Student: What is the target?

Tutor: A Tateyamaria protein containing a 3-hydroxyacyl-CoA dehydrogenase C-terminal domain. Its site combines nonpolar and charged patches on helices and loops.

Student: The target sequence is: MNAPIAPVQQLFWRACETMLMDHTNPWELDEALVAWGYGLGPCEAQDLVGLDVIMRNWCGDQPSPILARMVAEGRLGKKVSWGFYRYPGGGGTVIDPLIEDLILEEAWFAKRPRVPLEGAALVTRLHELVADDLRSEQQAAVALLHFPVGRWPDAL

The starting design, a 63-residue minibinder, is: MSKITKKQRRLLKIGLKIAENDLKELKEYLENEAKDDPEEREVTEFFIKQTKNHIIKPEKALF

Tutor: Every structure and binding outcome here is computed, not measured.

Student: Up, down or flat: binding after the binder edit Glu39Asp?

Tutor: Flat, as predicted. Glu39, in the binder's second helix, forms a salt bridge with target Lys79. The shorter Asp hardly reaches it, so that bridge seems dispensable. The start remains the working design.

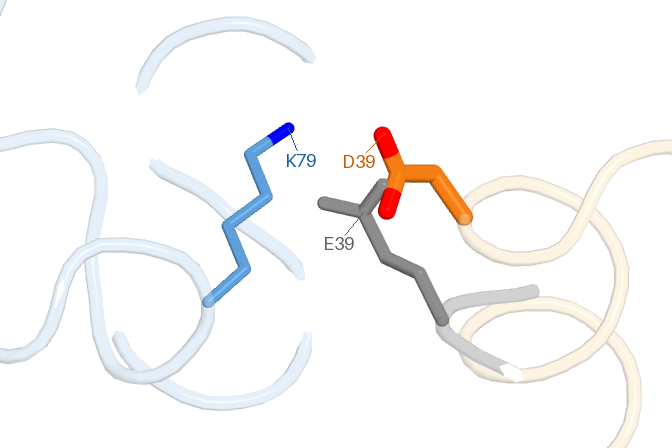
Glu39Asp near target Lys79, with the old side chain gray, the new one orange and target residues blue. Only one of the repeated predictions is pictured each time, with dashes for its possible hydrogen bonds; only those that persist from model to model count as bonds in the text.

Student: Is the Ala19Gly + Gln50Glu + Pro58Asp candidate a poorer binder?

Tutor: Yes, poorer in prediction, with no reliable placement on the target. Gln50 normally hydrogen-bonds to target Gln9, while Ala19 and Pro58 graze target Leu145 and Val149. Added charge or a helix loosened by glycine could be responsible.

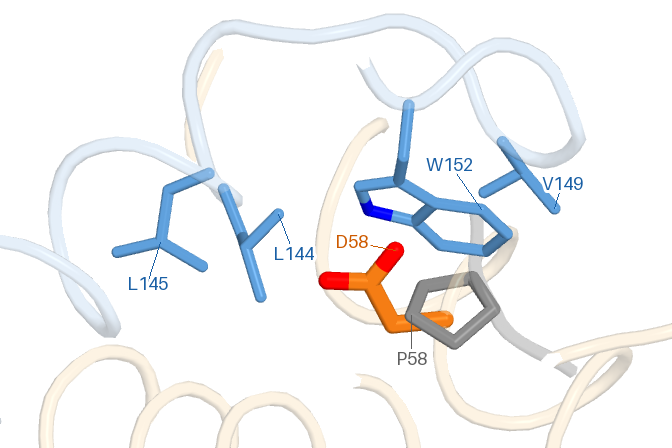
Pro58Asp with target Leu145, Val149 and Trp152.

Student: What is the expected outcome of Ala19His + Val43Ala?

Tutor: Likely impaired, and the binding position is uncertain. Histidine adds bulk near target Leu145, while alanine trims a side chain resting on target Leu48 and Val49. Neither can be blamed individually.

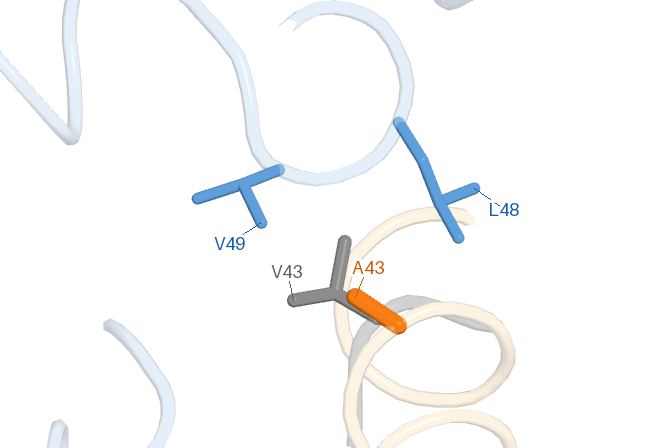
Val43Ala overlaid on the earlier pose, with target Leu48 and Val49.

Student: After Glu39Asp + Pro58Ala, is binding more or less avid?

Tutor: More avid, the model suggests, so this becomes the working design. Asp39 alone is neutral, which points to Ala58. It only brushes target Leu145, but neighboring binder Lys57 gains hydrogen bonds to the backbone of target Leu145 and Phe147. Removing proline plausibly lets the second helix settle.

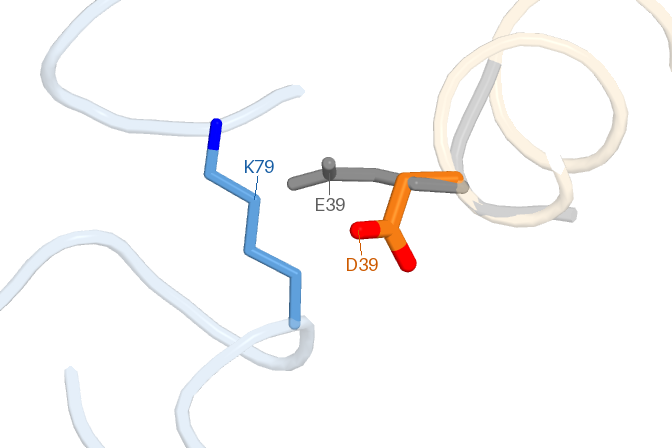
Glu39Asp beside target Lys79.

Student: Does Leu12His + Phe47Ile + Gln50Lys make the association less stable?

Tutor: Yes, much less stable in prediction, with no dependable pose. Three contacts are altered together: Leu12 on target Leu144 and Trp152, Phe47 among target Ala3, Ile5, Gln9 and Val49, and Gln50's hydrogen bond. Their separate costs are unknown.

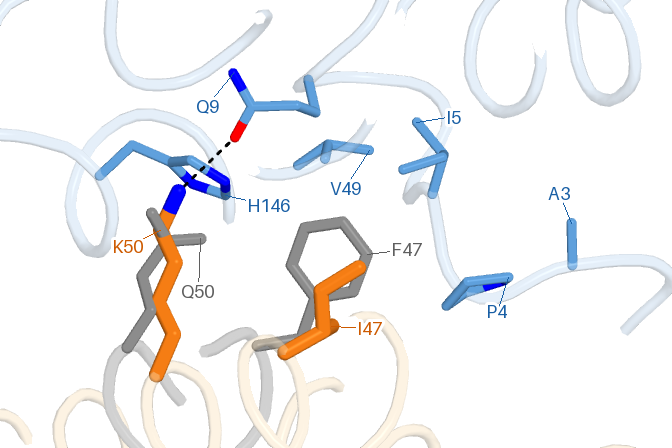
Phe47Ile and Gln50Lys with target Ile5, Gln9 and Val49.

Student: Up, down or flat after Leu11Ile?

Tutor: Predicted down. Leu11, in the first helix, lies against target Glu137, Ala140, Ala141 and Leu144. Isoleucine trades Ala140 for target Leu156, and binder Lys57 loses its bond to target Phe147. Branching closer to the backbone may shift how the binder sits.

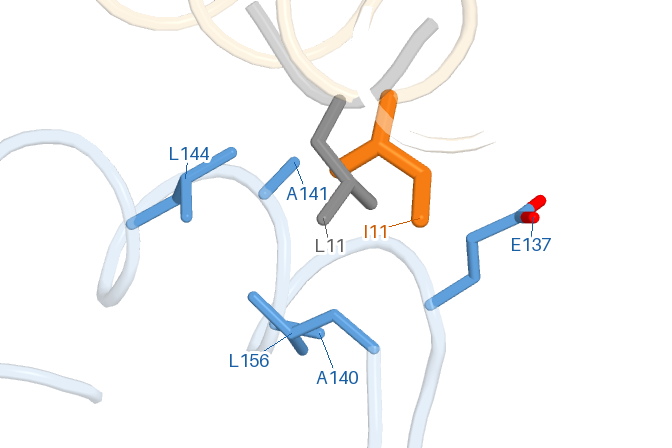
Leu11Ile with target Glu137, Ala141, Leu144 and Leu156.

Student: Is Leu11Ile + Tyr29Leu a poorer binder?

Tutor: Yes, predicted to be far poorer, and without a convincing pose. Tyr29 covers the target's first four residues and hydrogen-bonds to the backbone of its Asn2. Since the drop exceeds that of Leu11Ile alone, losing this ring probably adds harm.

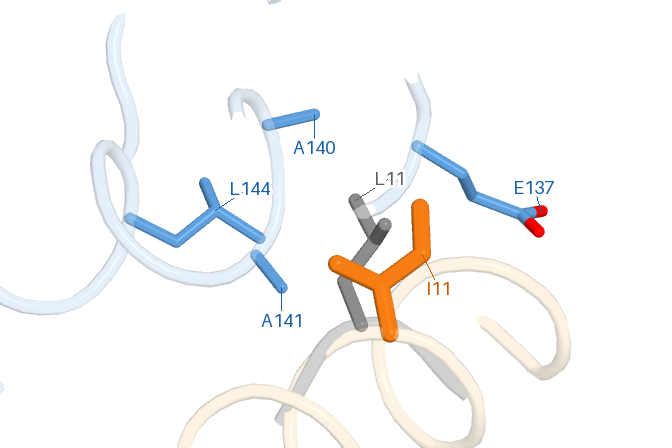
Leu11Ile with target Glu137, Ala140, Ala141 and Leu144.

Student: What is expected of Phe47Tyr + His54Ile?

Tutor: Likely severely impaired, with no trustworthy placement. Tyrosine adds a hydroxyl to a largely nonpolar pocket, and isoleucine cannot reproduce His54's hydrogen bond to target His146. Either could matter.

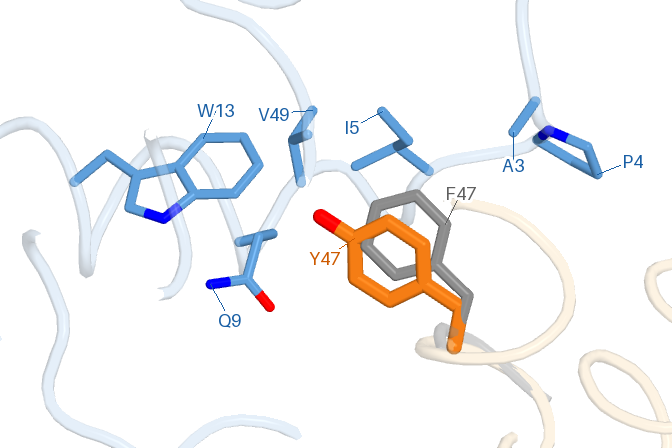
Phe47Tyr with target Ile5, Gln9, Trp13 and Val49.

Student: More or less avid after Leu12Ala?

Tutor: Apparently neither; modelled binding looks unchanged. Alanine keeps target Trp152 but loses target Leu144. New contacts elsewhere, including binder Lys7 on target Leu156, may compensate. The working design keeps leucine.

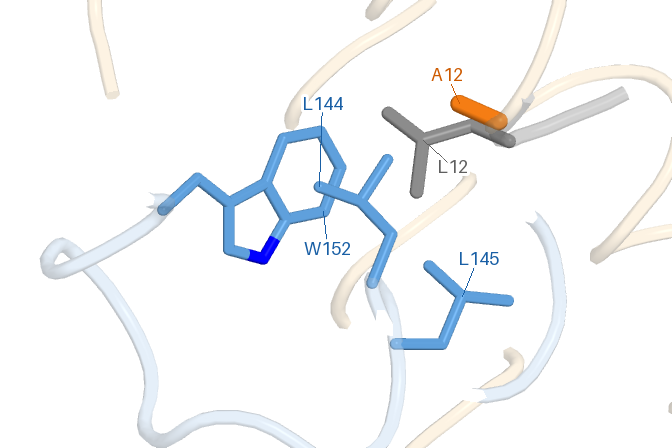
Leu12Ala with target Leu144, Leu145 and Trp152.

Student: Does Leu11Ile + Gly15Asn destabilize the association?

Tutor: Yes, greatly, by prediction, and the pose becomes uncertain. Gly15 lies just beside target Ala141 and Leu145. This is worse than Leu11Ile alone, suggesting there is little room for asparagine between the helices.

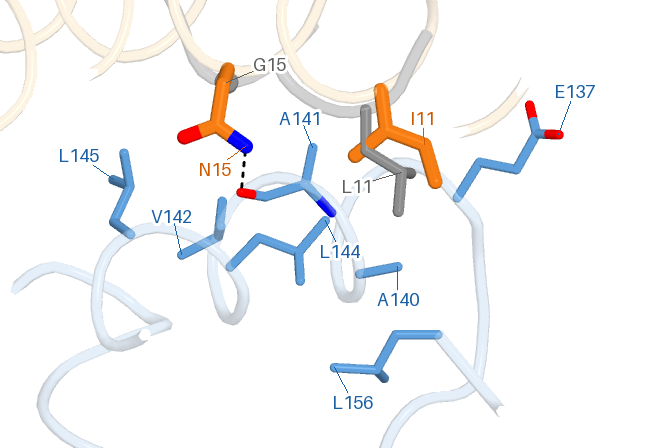
Leu11Ile and Gly15Asn with target Ala141, Leu144 and Leu145.

Student: Up, down or flat after Asp39Tyr + Val43His?

Tutor: Down, in the model. Tyrosine leans on target Lys79, and histidine keeps valine's contact with target Val49. However, binder Tyr29, Glu40 and Phe47 lose interactions with target Asn2 or Ala3. The added bulk may push the binder off that loop.

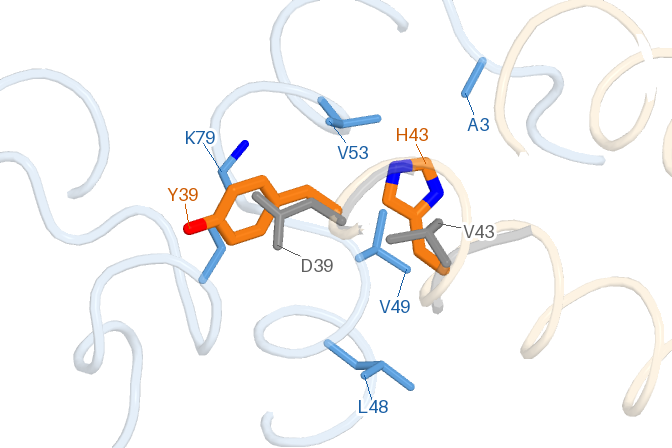
Val43His and Asp39Tyr with target Ala3, Val49 and Lys79.

Student: Is Ala19Pro + Glu25Asp a poorer binder?

Tutor: Yes, far poorer as computed, with no credible pose. The original residues only skim target Leu145 and Pro4, so lost contacts explain little. Proline could kink the first helix, though it is not tested separately.

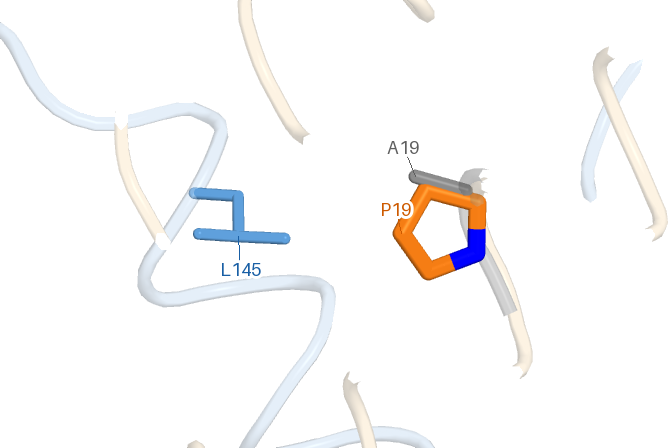
Ala19Pro beside target Leu145.

Student: What is the expected outcome of Val43Ala by itself?

Tutor: Likely greatly improved, and it becomes the working design. Valine presses on target Val49, whereas alanine lightly touches that residue and target Val53. Binder Asp39 now forms a salt bridge with target Lys79, despite nearing the like-charged target Asp52, and binder Glu40 forms one with target Arg56. The smaller side chain may let the helix reseat. Its earlier poor showing comes with His19 and a different background.

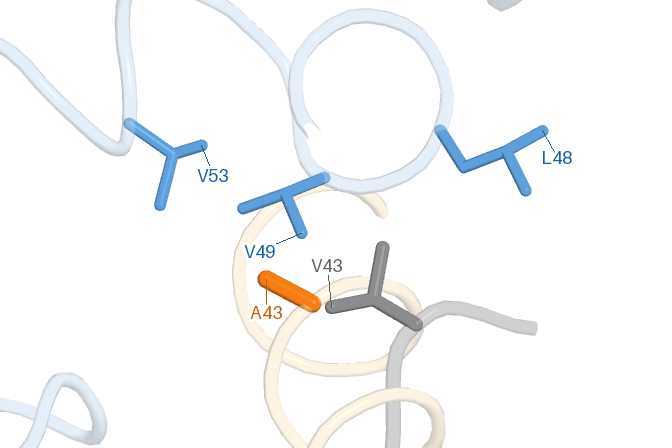
Val43Ala with target Leu48, Val49 and Val53.

Student: More or less avid after Ala19His + Glu45Lys + Ala61Ile?

Tutor: More avid, the prediction says, and all three enter the working design. His19 rests on target Val142 and Leu145, where alanine hardly reaches. Ile61 adds contacts with target Val149 and Trp152, while position 45 has no lasting contact either way. Fuller nonpolar coverage is a plausible cause, but no edit is isolated. His19 and Ala43 now coexist well, so context seems to matter.

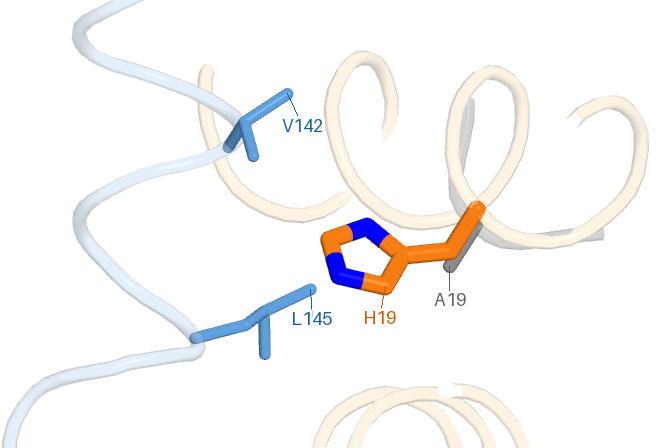
Ala19His with target Val142 and Leu145.

Student: Does Glu33Phe + Phe47Leu + Ala58Tyr make the association less stable?

Tutor: Yes, far less stable in prediction. Leu47 keeps target Pro4 but loses target Ile5, Trp13 and Val49. Tyr58 gains hydrogen bonds to the backbone of target Ala141 and Leu145, yet binder His19 and His54 lose contacts. Position 33 still just grazes target Met1. An underfilled pocket or crowding at 58 could explain the drop.

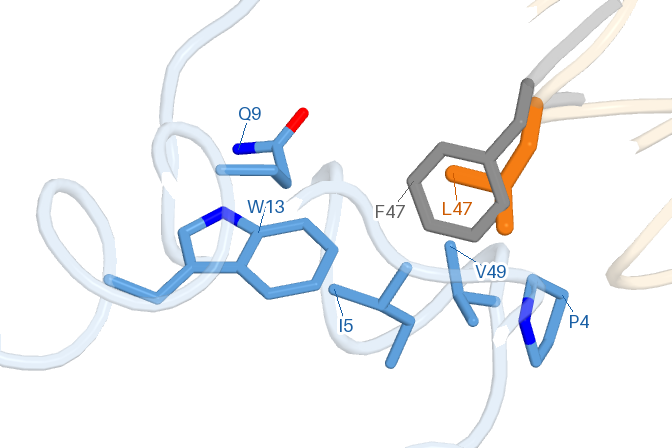
Phe47Leu with target Pro4, Ile5, Trp13 and Val49.

Student: Up, down or flat after Gln8Glu + Glu25Arg + Tyr29Phe?

Tutor: Predicted down. Glu8 stays on target Trp152 but loses glutamine's hydrogen bond to the backbone of target Leu156. Arg25 newly reaches target Asn2 and Ala3, and Phe29 keeps target Pro4 while adding Asn2. Binder Glu40 stops resting on target Arg56. The losses may outweigh the gains, but the contacts don't settle it.

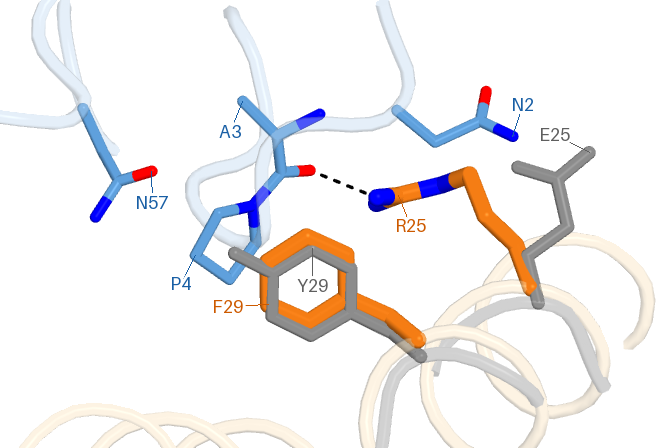
Tyr29Phe and Glu25Arg with target Asn2, Ala3 and Pro4.

Student: Which design is best overall?

Tutor: The one carrying Ala19His + Glu39Asp + Val43Ala + Glu45Lys + Pro58Ala + Ala61Ile. It has a confidently modelled interface and is predicted to bind far better than the start.

Its sequence is: MSKITKKQRRLLKIGLKIHENDLKELKEYLENEAKDDPDEREATKFFIKQTKNHIIKAEKILF

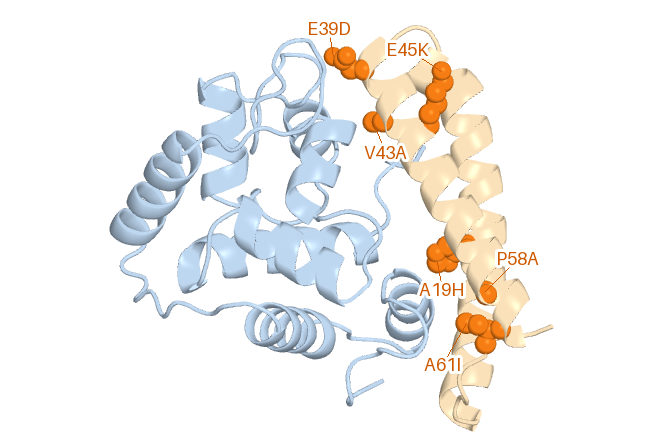
The final complex, with the target pale blue, the binder pale orange and side chains that differ from the start as orange spheres.

Student: What does this target want from a binder?

Tutor: The predictions favor two helices with well-fitted nonpolar faces. On the first, binder Leu11, Ile14, Ile18 and His19 cover the target helix from Glu137 to Leu145, and Tyr29 meets target Pro4. On the second, Phe46 lies on target Leu48 and Val49, Phe47 fills the pocket by target Ile5 and Trp13, and Ile61 reaches target Val149 and Trp152.

They also favor small residues at binder positions 15, 43 and 58, hydrogen bonding from Gln50, His54 and Lys57, and acidic residues facing target Arg56 and Lys79, although the Lys79 bridge seems optional. They disfavor isoleucine at 11 and, probably, proline within either helix. Every candidate replacing Phe47, Tyr29 or Gln50 fares worse, but always alongside other edits, so keeping those three is a precaution.